A loop tryptophan, with its broad aromatic ring, marks one side of the site on this Chromatiaceae antitoxin, which also presents arginine-bearing loops and the end of a helix. The binder was an antibody Fv. All structures and binding changes described here came from computation, not from experiment.

Target: MTNWHERISVDEKILVGKPAIRGTRIAVDQIMDRLADGWTTEQILSAYPRLTREDVLAAIRFVTEVFREEDYVAIDKVRA

Starting antibody: VH: EVKLQESGAELVKPGASVKLSCKASGYTFTDYEIDWVKQRPGQGLEWIGNIILFKNKINYNEKFKNKATLTVDTSSSTAYMQLSSLTSDDSAVYYCARRSYSDDDDEELGFEFWGQGTSVTVSS VL: DIVMTQSQKFMSTSVGDRVSITCKASQNVKDYLSWYQQKPGKSPKPLIYWASNRFTGVPDRFTGSRSGTDFTLTISNVQSEDLADYFCEQRGSGPWTFGAGTKLELK

Co-folded model of the target and the binder:
């Protein structure tokens, strides 16, 4: 099981604070967009040689956990 | 200024080994990779392999895995390629090259920087 | 391995002409196709990355394009200094592979 906490960082000086792979300018959402466009992990690693396979897995885990915990609450806040 | 300085021409006998060097300057050596490329006279280019310093990983083209050995000396910012069991087919110019990366998102751009080439001649 | 085919080994042209050099990949390499120029006795010089983007300092008469697995380097208004070998390279899938090259010559 990939632990995303060690691999993903948020730094306001990097991509205006978007979640990115630690030590790079490669955004989590960029990795997700590549996967959604049908890229294989190997194609992603060829285009972004600073990534590891574990970084790609961490990006997936991060998005899944954020989706489960936060987004539904934010959507409901406009009811009043 | 990024610069890759390769070692001088080699004249060697069949069956011998040779070790070529590529000294890098003008950038942080360990943040990049060094690729090696073979060019025979009148023929195309062949990728031999690379050493990816920021991953501590060496990749070989399967065609060359029993011919070439890639190493580095980070203290001198120098990459090496040893060619073993030389035959006339190994007579070529050998380049080292480094790719560049987008400042925006670290996407790789291709081989922007090339050494001047090292000519290896294997005489029978 | 992905085979990069440059079907024309030689192309003859005149100064001021427009020429197109083609390169076909045996498999989908996305946009990870570069073009290089090489003059006799010199190392390769980068021209194009990501199929259509010029490296810094490359004149705008050099343009790259892609249609699926077919890639084209177009040189408009050919100059005498453009007479060289031109080859493509793919980095969509390892090992990285090169086309055999197209030599541009004067008529």
């Amino acid at each position: 099981m990939t632990n995303w906490h060690e691999r993903i960082s948020v730094d306001e000086k990097i991509l205006v604070g978007k979640p990115a792979i630690r030590g790079t300018r490669i955004a989590v959402d960029q990795i997700m967009d590549r996967l959604a466009d049908g890229w294989t992990t190997e194609q992603i690693l060829s285009a972004y040689p600073r990534l590891t396979r574990e970084d790609v897995l961490a990006a997936i885990r991060f998005v899944t956990e954020v989706f489960r915990e936060e987004d539904y609450v934010a959507i409901d806040k406009v009811r009043a | 200024e990024v610069k890759l300085q390769e070692s001088g021409a080699e004249l060697v006998k069949p069956g011998a080994s040779v070790k070529l060097s590529c000294k890098a300057s003008g950038y942080t050596f360990t943040d990049y990779e060094i690729d090696w490329v073979k060019q025979r006279p009148g023929q195309g280019l062949e990728w031999i392999g690379n050493i990816i310093l920021f991953k501590n990983k060496i990749n070989y083209n399967e065609k060359f895995k029993n011919k070439a050995t890639l190493t580095v000396d980070t203290s001198s910012s120098t990459a090496y390629m040893q060619l073993s069991s030389l035959t006339s087919d190994d007579s070529a110019v050998y380049y080292c090259a480094r790719r560049s990366y987008s400042d925006d998102d670290d996407e790789e751009l291709g081989f922007e920087f090339w050494g001047q080439g090292t000519s290896v001649t294997v005489s029978s | 391995d992905i085979v990069m085919t440059q079907s024309q080994k030689f192309m003859s042209t005149s100064v001021g002409d427009r020429v197109s050099i083609t390169c076909k990949a045996s498999q989908n390499v996305k946009d990870y196709l570069s073009w290089y120029q090489q003059k006799p006795g010199k190392s390769p010089k980068p021209l194009i990355y990501w199929a259509s983007n010029r490296f810094t300092g490359v004149p705008d008469r050099f343009t790259g394009s892609r249609s699926g697995t077919d890639f084209t380097l177009t040189i408009s208004n050919v100059q005498s200094e453009d007479l060289a070998d031109y080859f493509c390279e793919q980095r969509g899938s390892g090992p990285w592979t090169f086309g055999a090259g197209t030599k541009l010559e004067l008529k």

Numbering runs sequentially along each chain. Antibody residues are marked heavy or light, and all others belong to the target. Initially, heavy CDR-H3 lay along R25, I26 and the stretch from A47 to R50, heavy F54 rested on P49 and R50, and light CDR-L1 covered W39. Each mutant was compared with the parent sequence, the best design up to that point.

For heavy Y32K + light K30M, the predicted annotation was strongly affinity-reducing. Heavy Y32, in CDR-H1, had grazed R50, and light K30, in CDR-L1, had lain against W39. The mutant could not be placed reliably. A lysine near R50 may have been repelled, but the two substitutions were not tested separately.

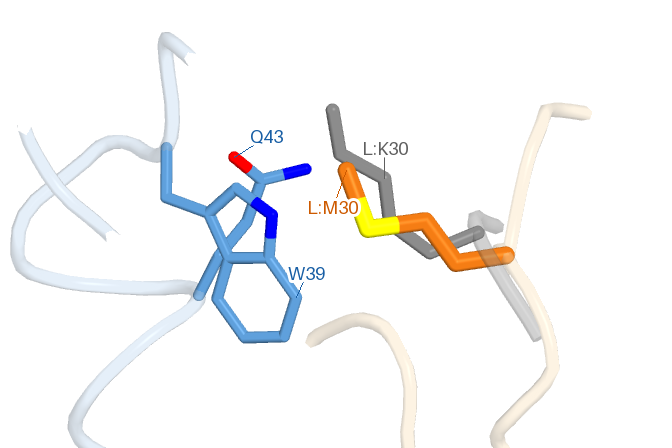
Light K30M near target W39 and Q43, with the old side chain gray, the new one orange and target residues blue. Dashes in these pictures mark polar contacts in a single prediction; only those that persist from model to model count as bonds in the text.

Heavy I52K was predicted to be detrimental to binding. This CDR-H2 isoleucine had made no stable target contact. The lysine hydrogen-bonded to the P49 backbone, while heavy K55 lost its bonds to the P49 and L51 backbones and paired with target D55 instead. The newcomer seemed to displace a well-placed neighbor.

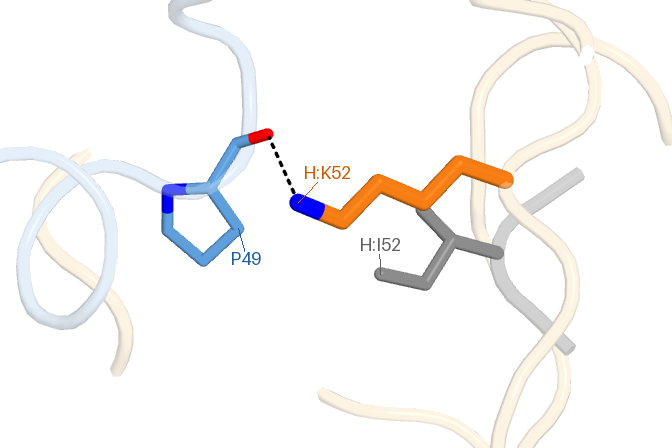
Heavy I52K beside target P49.

Under heavy E107L + light W96F, predicted affinity went up. The CDR-H3 leucine gave up the glutamate's salt bridge with R34 but still packed against A47 and Y48, a surface that plausibly prefers hydrocarbon to charge. In CDR-L3, a faint touch on S46 disappeared, while elsewhere light W50 settled against W39 and A47. Both substitutions were carried forward, their separate contributions unknown.

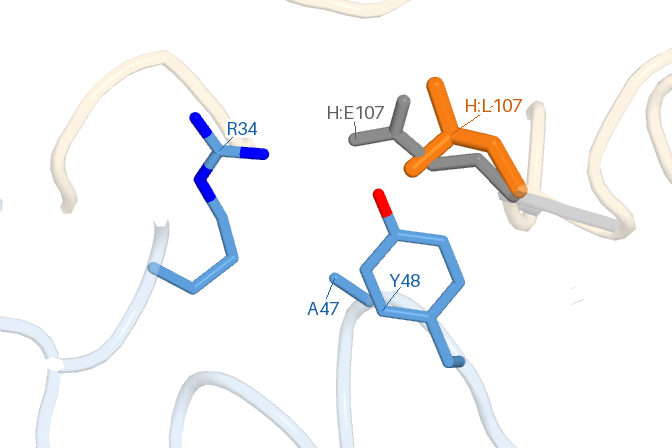
Heavy E107L with target R34, A47 and Y48.

The heavy D105S + D106T mutant looked like a worse binder than the parent sequence in the model. Heavy D106 had hydrogen-bonded to the R25 backbone and formed a salt bridge with R50; threonine offered only packing. The serine gained a backbone hydrogen bond to R50, but heavy D103 and D104 lost theirs to R25, suggesting a loosened CDR-H3.

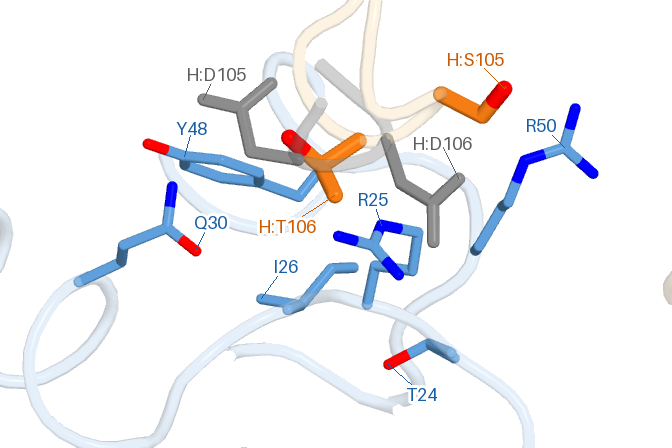
Heavy D105S + D106T with target R25, I26, Y48 and R50.

Modelling heavy Y101D + L107K suggested much poorer binding. These CDR-H3 residues had covered P49 and R50, and A47 and Y48, respectively, and no dependable complex emerged without them. Putting charges in place of both packing groups probably made these surfaces costly to bury.

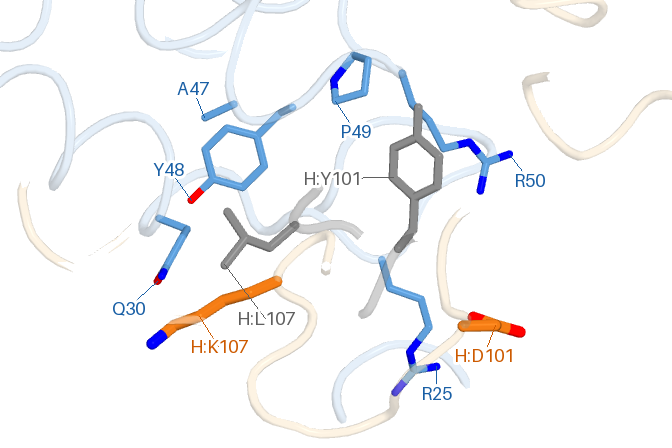
Heavy Y101D + L107K near target A47, Y48, P49 and R50.

Light K30I was evaluated next, and the predicted effect on binding was favorable. Isoleucine packed against W39 and Q43 just as lysine had, so the likely advantage was a branched, uncharged side chain against the tryptophan ring. It joined the parent sequence, despite the loss of a backbone hydrogen bond from light R91 to S46.

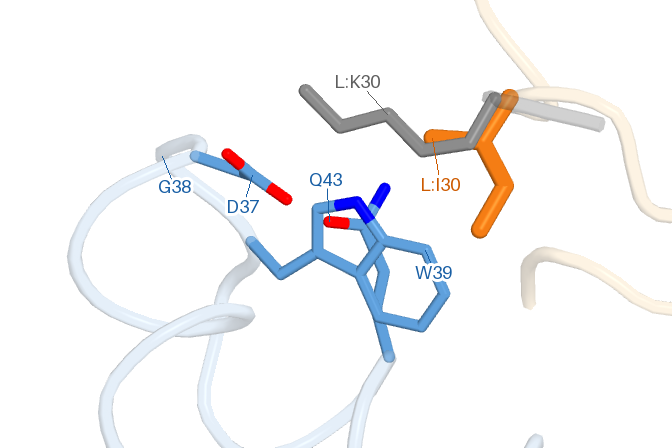
Light K30I against target W39 and Q43.

For heavy D104L + light G92W, the computed annotation was affinity-neutral. The leucine preserved the hydrogen bond to R25, which used the antibody's backbone. The CDR-L3 tryptophan packed against W39 and Q43, where glycine had hardly reached the target. The added contact brought no net gain, and the parent sequence stood.

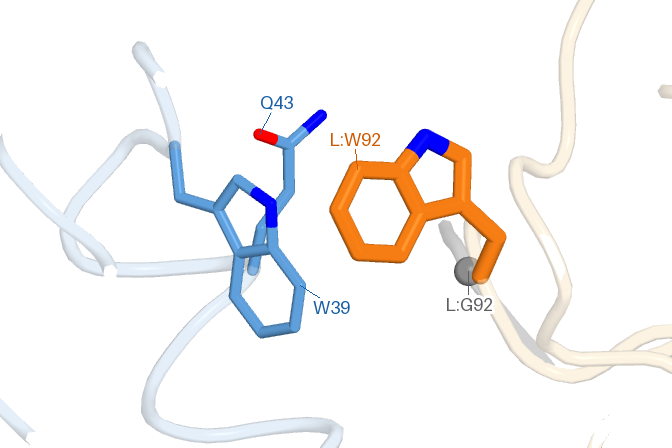
Light G92W beside target W39 and Q43.

Heavy D103R + D105Q was predicted to harm binding. Heavy D103 had made a backbone hydrogen bond to R25, and heavy D105 a hydrogen bond to Q30; their replacements only brushed the target. Removing acids and bringing an arginine toward R25 probably suited this basic patch poorly.

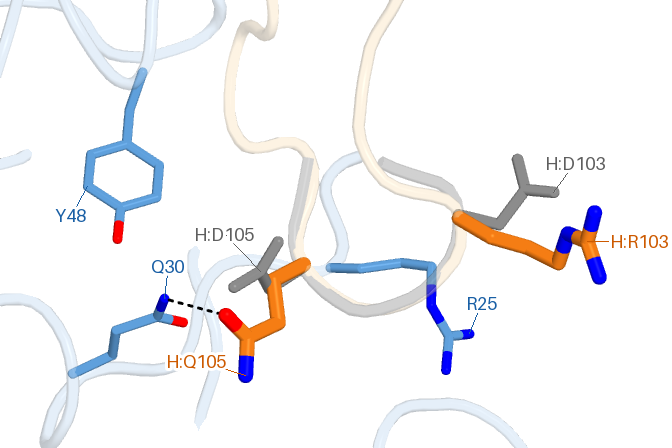
Heavy D103R + D105Q with target R25, Q30 and Y48.

Under heavy Y101D + E108R, expected affinity fell sharply. Both original CDR-H3 residues had leaned on P49, and heavy E108 had also bonded to A47, backbone to backbone. The model found no convincing arrangement. This second failure involving heavy Y101D cast suspicion on losing the ring, although both mutants also added a positive charge.

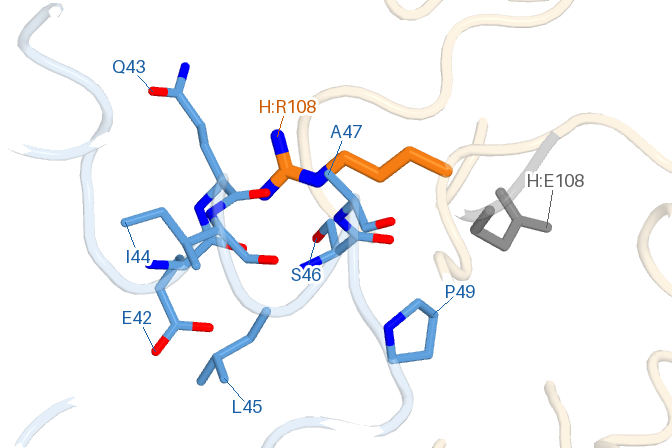
Heavy E108R, laid onto the earlier design's pose, near target S46, A47 and P49.

The heavy D106G mutant looked like a far worse binder than the parent sequence in the prediction. Glycine lost the hydrogen bond to the R25 backbone, the packing on R25 and I26, and the R50 salt bridge, merely skimming A47 to P49. Made alone, this substitution pointed to the aspartate as an anchor, with glycine's flexibility perhaps adding to the cost.

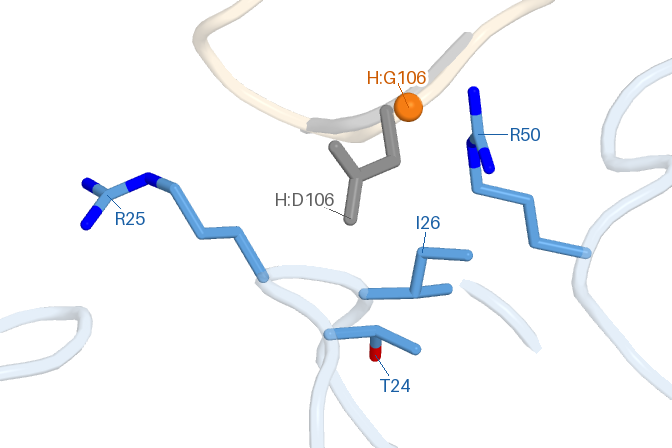
Heavy D106G with target R25, I26 and R50.

Modelling heavy E108A + light D31G suggested better binding. Alanine kept the backbone bond to A47 and the packing on P49, so neither needed the glutamate. Light position 31, in CDR-L1, had no lasting contact before or after. Heavy D106 traded its R50 salt bridge for packing, and heavy Y101 left R50. The contacts did not explain the gain, but both substitutions were kept.

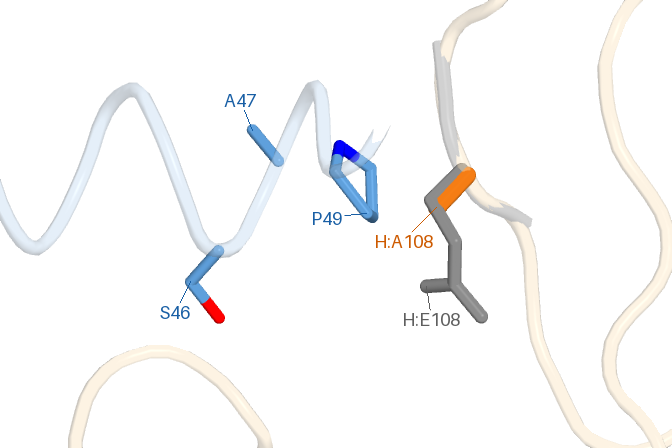
Heavy E108A with target S46, A47 and P49.

For heavy L107R + light R91N, the call on predicted binding was strongly unfavorable. Arginine retained Y48 but lost A47, and light W50 came away from W39 and A47. Light position 91, in CDR-L3, only grazed S46 either way. The heavy D106 salt bridge with R50 returned without rescuing the mutant, perhaps because a long cation disturbed the nonpolar packing.

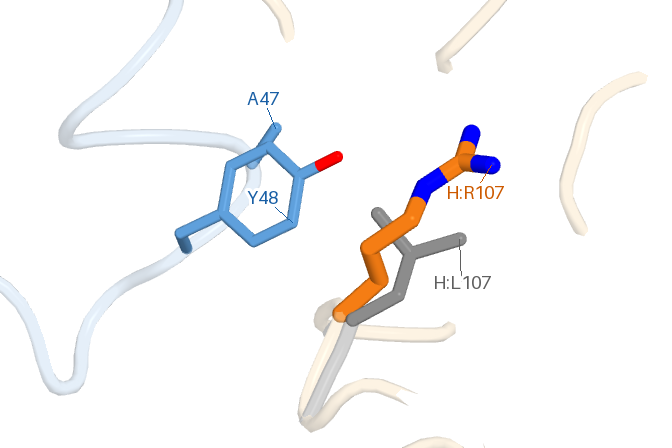
Heavy L107R beside target A47 and Y48.

For heavy K55Y + D106V, the predicted annotation was strongly affinity-reducing. The lysine had bonded to the P49 and L51 backbones, and the aspartate to that of R25. No trustworthy complex was obtained. Valine's side chain cannot hydrogen-bond, and tyrosine poorly mimics a flexible amine, so both anchors were probably lost.

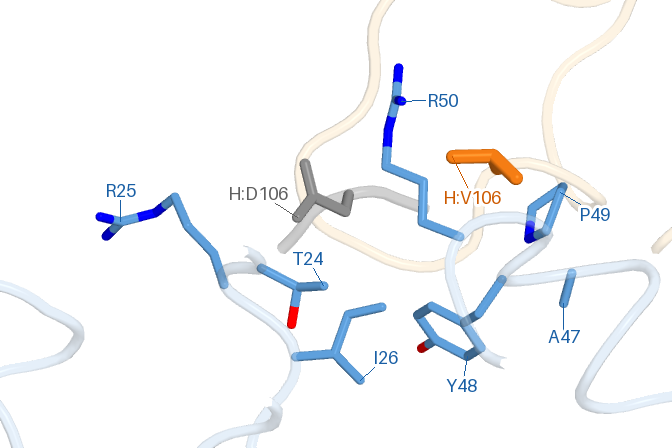
Heavy D106V, laid onto the earlier design's pose, near target R25, I26 and R50.

Heavy L107I + light G92S was computed to be neutral for binding. Isoleucine covered A47 and Y48 as leucine had, consistent with either aliphatic shape fitting. The serine added a backbone hydrogen bond to S46 without evident benefit, and neither substitution was kept.

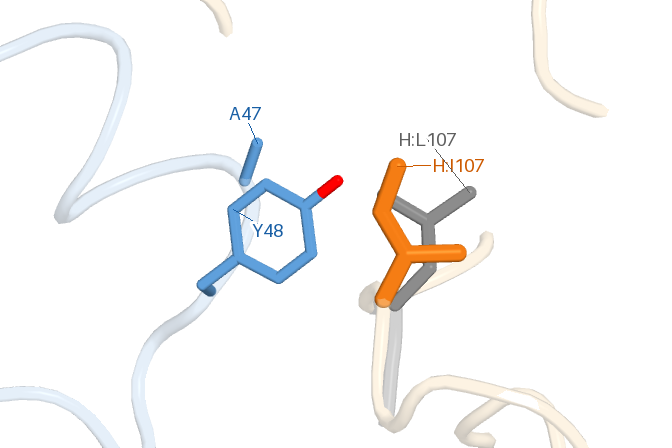
Heavy L107I against target A47 and Y48.

Under heavy D31Q + light W50M, predicted affinity went down. The CDR-H1 glutamine kept the backbone hydrogen bond to R50, whereas the CDR-L2 methionine lost A47 and scarcely reached W39. Heavy D104 also lost its bond to R25. Losing the broad ring was a plausible cause, though removing an acid near R50 may have contributed.

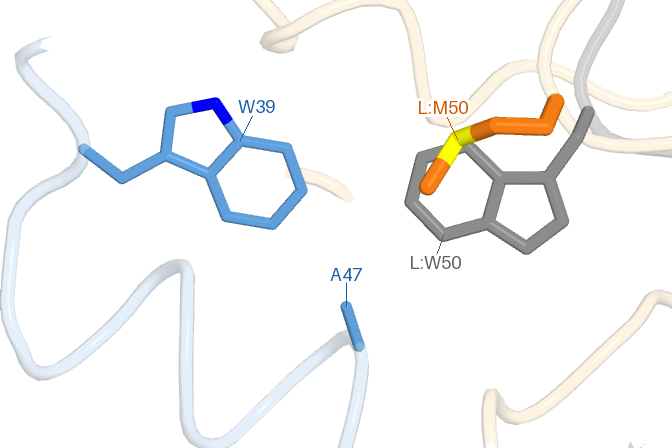
Light W50M with target W39 and A47.

The best design carried heavy E107L + E108A and light K30I + D31G + W96F. It was predicted to bind far better than the starting antibody, with a confidently modelled interface.

Final antibody: VH: EVKLQESGAELVKPGASVKLSCKASGYTFTDYEIDWVKQRPGQGLEWIGNIILFKNKINYNEKFKNKATLTVDTSSSTAYMQLSSLTSDDSAVYYCARRSYSDDDDLALGFEFWGQGTSVTVSS VL: DIVMTQSQKFMSTSVGDRVSITCKASQNVIGYLSWYQQKPGKSPKPLIYWASNRFTGVPDRFTGSRSGTDFTLTISNVQSEDLADYFCEQRGSGPFTFGAGTKLELK

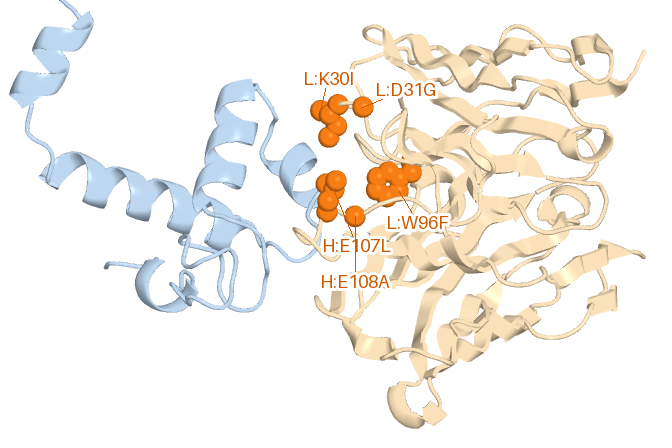
The final complex, with the target pale blue, the antibody pale orange and side chains that differ from the start as orange spheres.

Overall, the predictions favored nonpolar cover for W39, A47, Y48 and P49: isoleucine at light 30, tryptophan at light 50, leucine or isoleucine at heavy 107 and tyrosine at heavy 101, with alanine sufficient at heavy 108. They favored polar partners for the target's exposed backbone, with heavy D106 at R25, heavy K55 at P49 and L51, and the acidic heavy D103 and D105 left in place. Single substitutions supported light I30 and heavy D106 directly, while the rest was inferred mainly from pairs. The predictions argued against removing heavy D106, crowding heavy K55 with another lysine, or adding positive charge to CDR-H3, and an extra salt bridge or contact did not by itself signal a better design.